Scientist: The target is a bacterial ribosomal subunit interface protein: MRVSIAARSFKASNKLQDYATTEVQRLKKYFDNIIDCDIILSYQKENKTCEILLTVYGTVLKAKDQKDDFYKSINSTVNKLEQQVKKYKQKMRKR

The starting nanobody, numbered sequentially along its chain, is: QWQLVESGGGLVQAGGSLRLSCTASGFTVSEYVMGWYRQTAGNEREWVAQIHRSGYTDYADSVKGRFTISRDNAKNTVYLQMNSLKPEDTAVYYCATSGRFDGHYSEYWGQGTPVTVSS

The predicted pose of the binder on its target:
Amino acid sequence: MRVSIAARSFKASNKLQDYATTEVQRLKKYFDNIIDCDIILSYQKENKTCEILLTVYGTVLKAKDQKDDFYKSINSTVNKLEQQVKKYKQKMRKR
Amino acid sequence: QWQLVESGGGLVQAGGSLRLSCTASGFTVSEYVMGWYRQTAGNEREWVAQIHRSGYTDYADSVKGRFTISRDNAKNTVYLQMNSLKPEDTAVYYCATSGRFDGHYSEYWGQGTPVTVSS
């Protein structure tokens, strides 16, 4: 899984980047064949948004969330993606 | 050194079209999430569109259906096709990327290309 982090109009600290990278590694627990993970961080005023795009074979899974803190928005977005990854995995295993 | 150069801006009447170009040097555009932003005087830069490494694209609600982001990897160039232009699209348009590269975080912006949409 190749992880990319982009911050829109701000510079993400090393600690924030490391947290985001670590959190998305949890998705590998549910599905081994994630190709790319694009993490997009943005904010406007008080809203800190995390958007994550997972490239898997044949499609893209996407989630986003906004909180008052990037650590919270990253965690929440990864939690949303976990549910999508589980559904995608079940779909791939259908008989 | 990483550099982004925007071009293609100008004056156009409402309902018209323009294509903006952003040519990169020092890095490969397909390895990063590339974005278009715009700024009017006295305001913060507003995100417009992005293209992901996979080719997946996303747009701000205000431009969805009218603007198309694309890239040409052979020319190391990202495009913004702007159709059905409105006076509220008047801004300086910037191409940008930011991200981790070989253990180094960097933010790169072009100098901008001005777009004026007259009524």

Colleague: All structures and binding effects here are predicted rather than measured.

Scientist: In the first round, which way does affinity move with the binder edit glutamine 50 to phenylalanine?

Colleague: Sharply downward, the prediction says. Gln50, in CDR2, hydrogen bonds to target Arg8, which a phenyl ring cannot do. The variant has no reliable bound structure, so blaming that lost bond is an inference. The starting design remains the baseline.

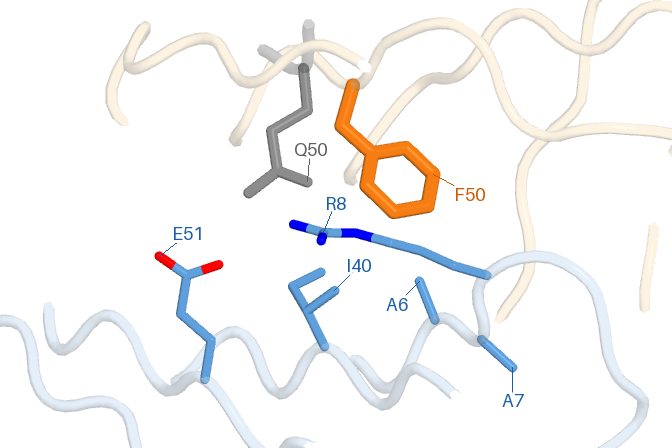
Glutamine 50 (gray) to phenylalanine (orange), with target residues including Arg8 and Ile40 in blue. Throughout, dashed lines are the polar contacts of just the one model drawn; a bond that most other predictions lack is treated as absent in the text.

Scientist: Does histidine 52 to isoleucine favour binding or disfavour it?

Colleague: Neither, as modelled, so the baseline stays. His52, in CDR2, hydrogen bonds to target Asp38 and rests against target Ile40 and Leu53. Isoleucine touches Asp38 and Leu53 without the bond, which suggests that bond is dispensable.

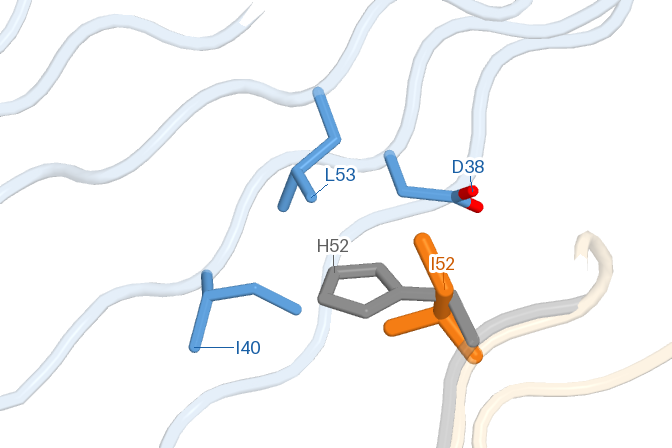
Histidine 52 to isoleucine, with target Asp38, Ile40 and Leu53.

Scientist: Is histidine 52 to tyrosine worth pursuing?

Colleague: Not for predicted binding, which is about unchanged. Tyrosine meets the same three target residues as histidine, again without the hydrogen bond. Another ring seems able to cover this patch but offers no advantage, so His52 stays.

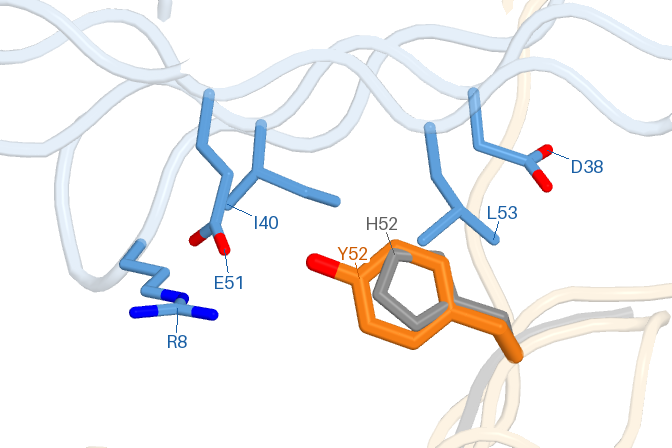
Histidine 52 to tyrosine, near target Asp38, Ile40 and Leu53.

Scientist: Judge arginine 53 to histidine: does binding drop, climb or hold?

Colleague: It is predicted to drop steeply. Arg53, in CDR2, forms salt bridges with target Asp36 and Asp38, and hydrogen bonds to the backbone of target Arg2 despite their like charges. Histidine yields no trustworthy pose. Being shorter and mostly uncharged, it probably cannot serve that acidic pair.

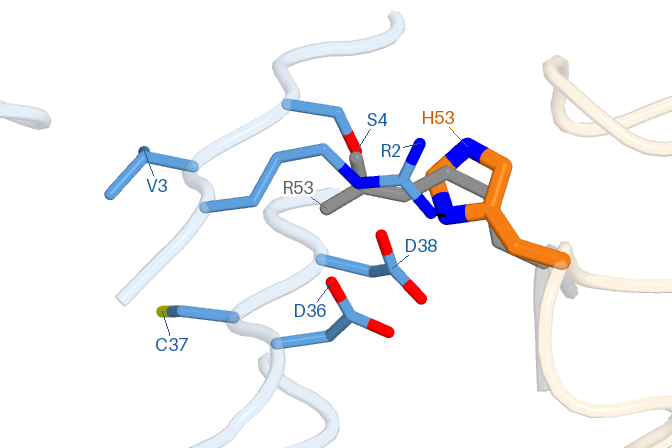
Arginine 53 to histidine, near target Arg2, Asp36 and Asp38.

Scientist: Is arginine 53 to glutamine harmful or helpful to the complex?

Colleague: Very harmful in the prediction, so Arg53 stays. Again the binder cannot be placed with confidence. Glutamine can donate hydrogen bonds but cannot form salt bridges, suggesting that polarity alone is insufficient beside the target's aspartates.

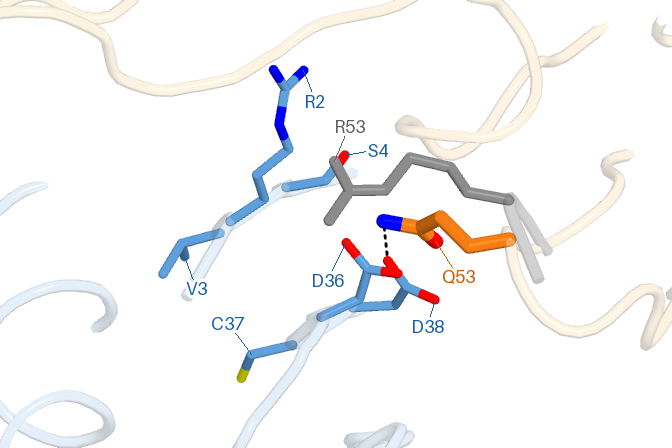
Arginine 53 to glutamine, near target Arg2, Asp36 and Asp38.

Scientist: How does serine 98 to asparagine affect the favourability of binding?

Colleague: The computed favourability goes up, and Asn98 joins the baseline. At this CDR3 position, both side chains hydrogen bond to the backbone of target Ala7. The longer amide may fit better, but the contacts do not explain the gain.

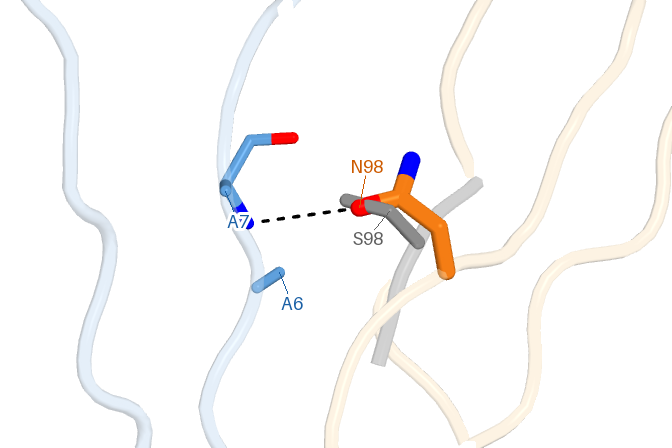
Serine 98 to asparagine, with target Ala6 and Ala7.

Scientist: Which way does affinity move with histidine 52 to leucine?

Colleague: Downward, as predicted against the new baseline. Leucine touches target Asp38 and Leu53 but gives up histidine's hydrogen bond and its contact with target Ile40. Isoleucine does likewise at no cost, so the penalty may lie elsewhere: here binder Asn98 also loses its bond to target Ala7. His52 stays.

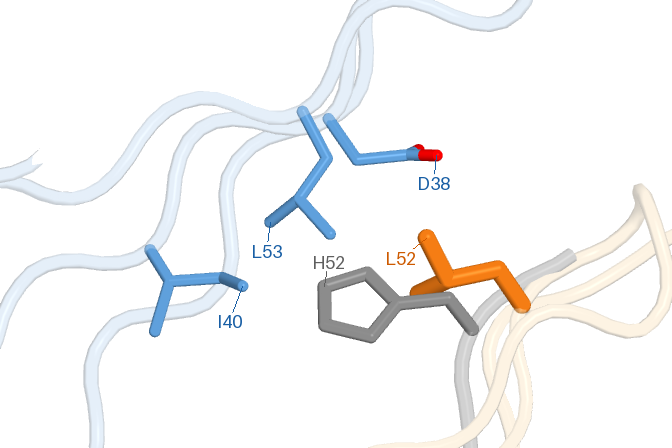
Histidine 52 to leucine, with target Asp38, Ile40 and Leu53.

Scientist: Does glutamate 107 to threonine favour binding or disfavour it?

Colleague: It favours predicted binding and is carried forward. In CDR3, Glu107 only grazes target Lys11, and threonine only grazes target Ala7. However, binder His104 gains contacts with target Asn14 and Gln17 and a hydrogen bond to target Asp18. Binder Arg100 loses its salt bridge to that aspartate, and binder Asn98 its backbone bond. The benefit may come indirectly, from the loop resettling against the target's helix.

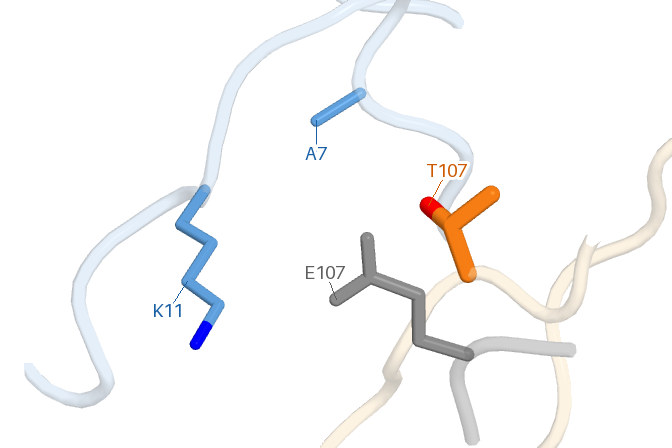
Glutamate 107 to threonine, with target Ala7 and Lys11.

Scientist: Is asparagine 98 to arginine worth pursuing?

Colleague: No, it is expected to bind far worse. In the baseline, Asn98 lies against Ile5 and Ala6 on a target strand. Arginine gives no dependable pose, perhaps because a long, charged side chain cannot fit where serine and asparagine do.

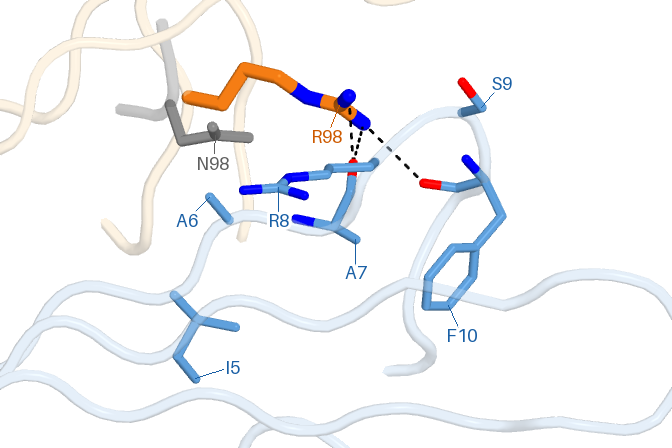
Asparagine 98 to arginine, beside target residues Ile5 through Phe10.

Scientist: Judge valine 33 to histidine: what does binding do?

Colleague: It falls a long way in the prediction. Val33, in CDR1, sits against target Asp38. A bulkier, polar ring may suit that space poorly, though the variant's placement is too uncertain to tell. The baseline is unchanged.

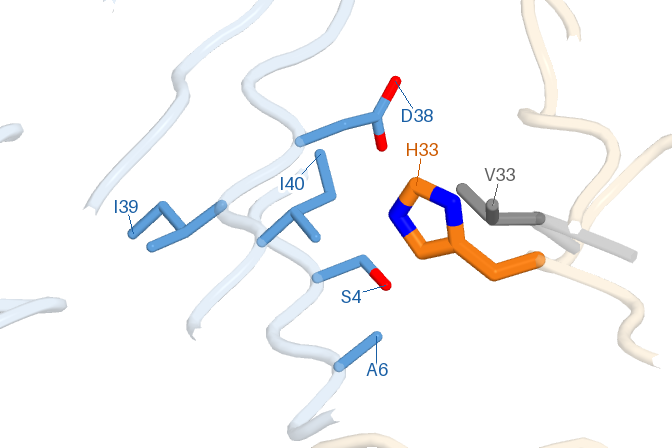
Valine 33 to histidine, near target Ala6, Asp38 and Ile40.

Scientist: Is valine 33 to isoleucine harmful or helpful?

Colleague: Helpful, as modelled, and Ile33 enters the baseline. It keeps the contact with target Asp38, while binder Asp58 loses a salt bridge to target Lys62. One more carbon on a branched, nonpolar side chain may fill the space better, although no new contact shows this.

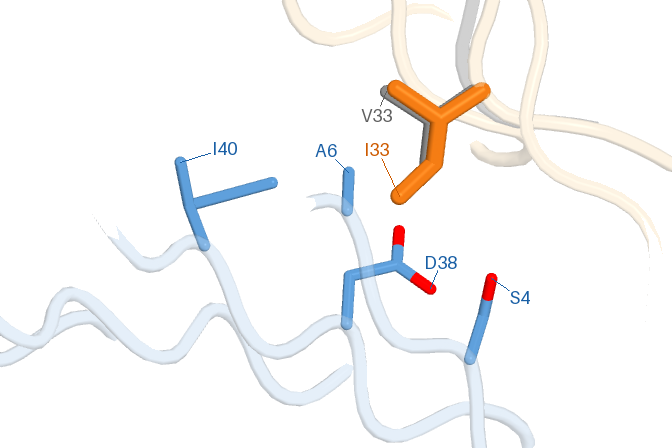
Valine 33 to isoleucine, with target Ser4, Ala6, Asp38 and Ile40.

Scientist: On this baseline, how does glutamine 50 to phenylalanine affect the favourability of binding?

Colleague: Predicted favourability goes down, so Gln50 stays. This time the ring can be placed, against target Ala6, Arg8 and Ile40, but the hydrogen bond to Arg8 is gone. In the binder's framework, Tyr37 also leaves target Arg8, and the Arg45 backbone loses its bond to target Ser9. Extra packing apparently cannot replace that hold on the target's loop.

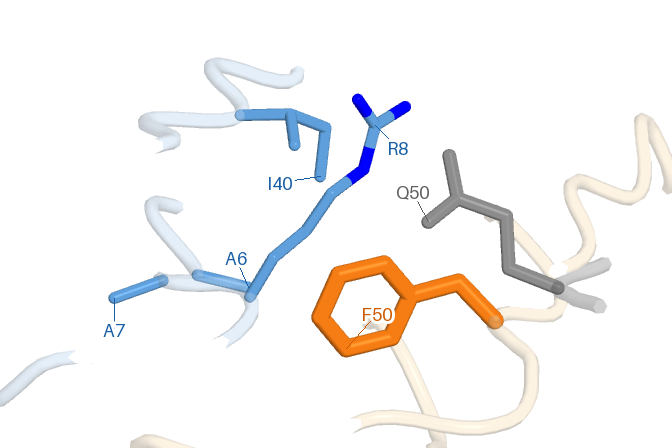
Glutamine 50 to phenylalanine, with target Ala6, Ala7, Arg8 and Ile40.

Scientist: Where does affinity go with tyrosine 56 to glutamate?

Colleague: Downward, by prediction. Tyr56, in CDR2, lies across target Leu53, Val60 and Lys62 and hydrogen bonds to the lysine. Glutamate keeps only the two nonpolar neighbours and forms no salt bridge with Lys62. A charge probably suits that surface less than a ring, and Tyr56 is kept.

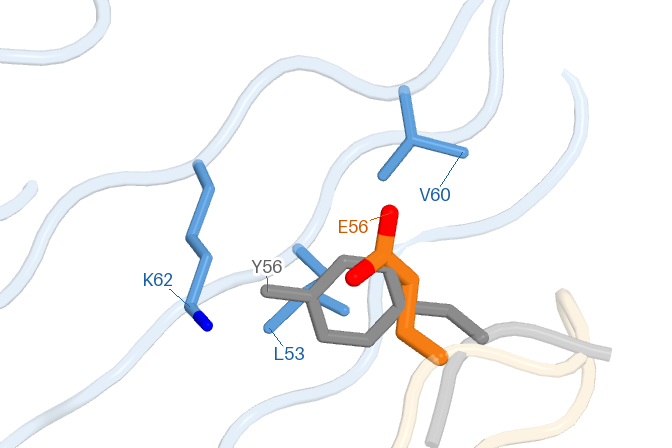
Tyrosine 56 to glutamate, with target Leu53, Val60 and Lys62.

Scientist: Does serine 54 to valine favour binding or disfavour it?

Colleague: It strongly disfavours modelled binding, so Ser54 stays. Both residues touch target Thr55, and the contacts leave the loss unexplained. One possibility is that a branched side chain strains this part of CDR2.

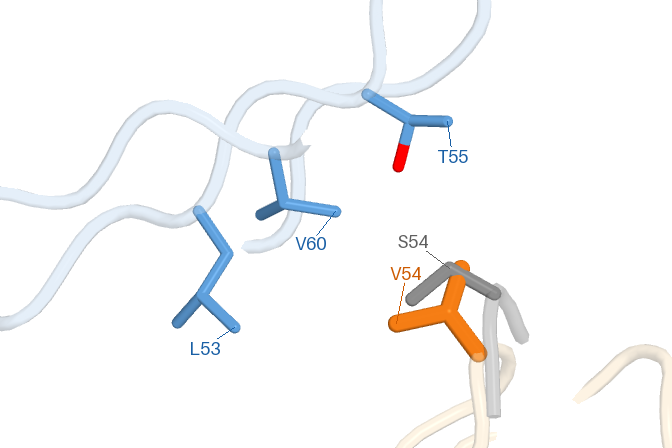
Serine 54 to valine, with target Leu53, Thr55 and Val60.

Scientist: Is aspartate 58 to lysine worth pursuing?

Colleague: No, it is predicted to bind worse. Asp58, in CDR2, sits near the like charge of target Glu51, and lysine turns that into a salt bridge. But it also approaches positive target Lys64, and binder Tyr56 loses its hydrogen bond to target Lys62. Those costs may outweigh the new pairing.

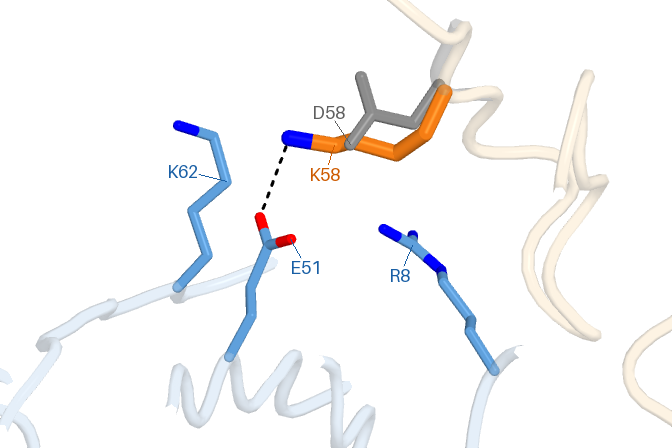
Aspartate 58 to lysine, with target Arg8, Glu51 and Lys62.

Scientist: Judge isoleucine 33 to asparagine: does binding climb, hold or drop?

Colleague: Computed binding drops heavily, and Ile33 stays. Asparagine gains a hydrogen bond to target Asp38, but binder Tyr37 leaves target Arg8, and binder Arg45 and Arg53 lose their bonds to target Ser9 and Arg2. Together with the histidine result, this suggests that nonpolar packing here helps seat the wider interface.

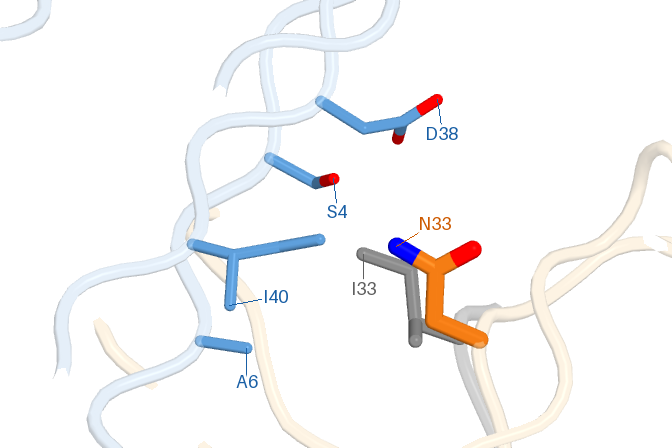
Isoleucine 33 to asparagine, with target Ser4, Ala6, Asp38 and Ile40.

Scientist: Is arginine 53 to asparagine harmful or helpful?

Colleague: Harmful to the modelled complex, so Arg53 remains. Asparagine only brushes target Arg2 and Asp36, losing both salt bridges and the backbone hydrogen bond. As with histidine and glutamine, the likely shortfall is reach and positive charge.

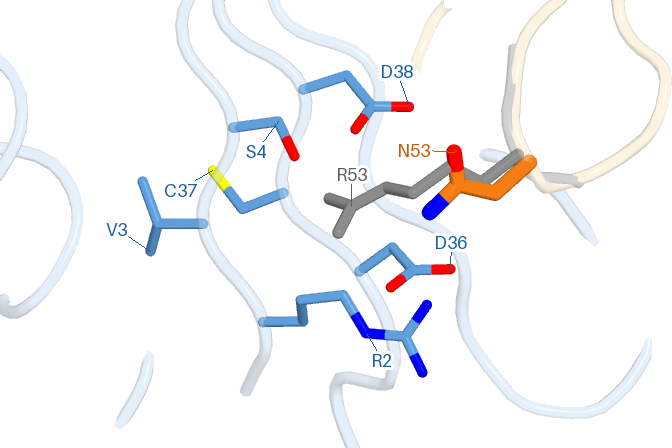
Arginine 53 to asparagine, near target Arg2, Asp36 and Asp38.

Scientist: How does tyrosine 105 to leucine affect the favourability of binding?

Colleague: It is predicted to fall greatly. In the baseline's CDR3, Tyr105 hydrogen bonds to the backbone of target Val3, lies along target Ser4 and Ile5, and bonds through its own backbone to target Gln17. Leucine touches Ile5 and Gln17 with neither bond, and binder His104 loses its contacts with target Asn14, Gln17 and Asp18. Tyrosine seems to anchor the loop between the target's strand and helix.

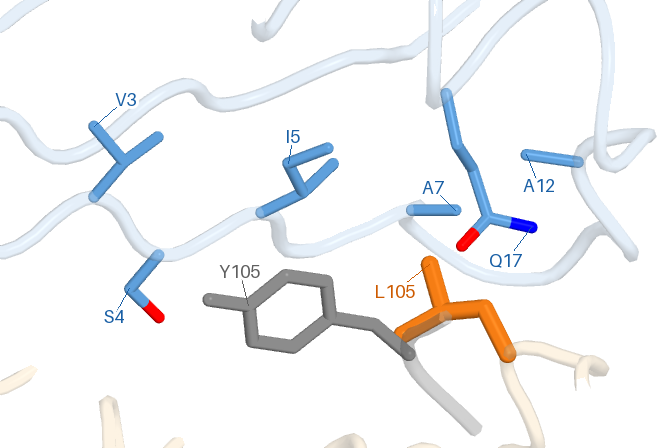
Tyrosine 105 to leucine, near target Val3, Ser4, Ile5 and Gln17.

Scientist: Which design comes out best overall?

Colleague: The one combining valine 33 to isoleucine, serine 98 to asparagine and glutamate 107 to threonine. It is predicted to bind far better than the start, with a confidently modelled interface: QWQLVESGGGLVQAGGSLRLSCTASGFTVSEYIMGWYRQTAGNEREWVAQIHRSGYTDYADSVKGRFTISRDNAKNTVYLQMNSLKPEDTAVYYCATNGRFDGHYSTYWGQGTPVTVSS

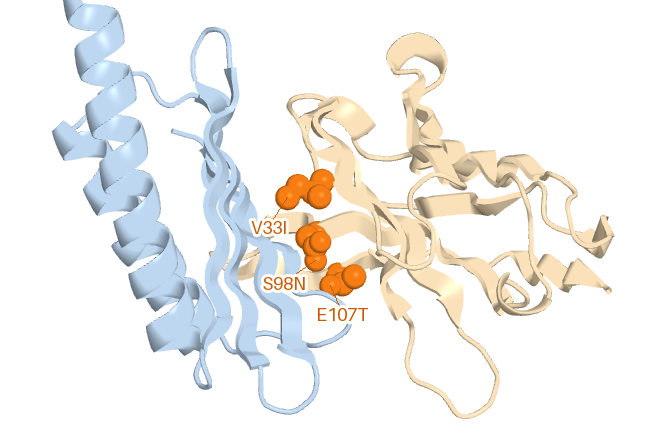
The final complex, with the target pale blue, the binder pale orange and side chains that differ from the start as orange spheres.

Scientist: What does this target want from a binder?

Colleague: In CDR2, the predictions favour Arg53 reaching target Asp36 and Asp38, Gln50 hydrogen bonding to target Arg8, and Tyr56 covering target Leu53, Val60 and Lys62. Framework Tyr37 and Trp47 also meet target Arg8, though no edit tests them. Binder position 33 prefers a branched, nonpolar side chain, with isoleucine the best tried.

In CDR3, they favour Tyr105 against the target's first strand, a compact polar asparagine at 98, and threonine over glutamate at 107, possibly because binder His104 then engages the target's helix. Binder position 52 is more forgiving, accepting isoleucine or tyrosine in the starting design, although leucine fares worse on a later baseline.

The predictions argue against shorter, neutral residues at binder position 53, polar ones at 33, phenylalanine at 50, valine at 54, glutamate at 56, lysine at 58, arginine at 98 and leucine at 105. They favour keeping the surrounding contacts intact over adding a single hydrogen bond or salt bridge at their expense.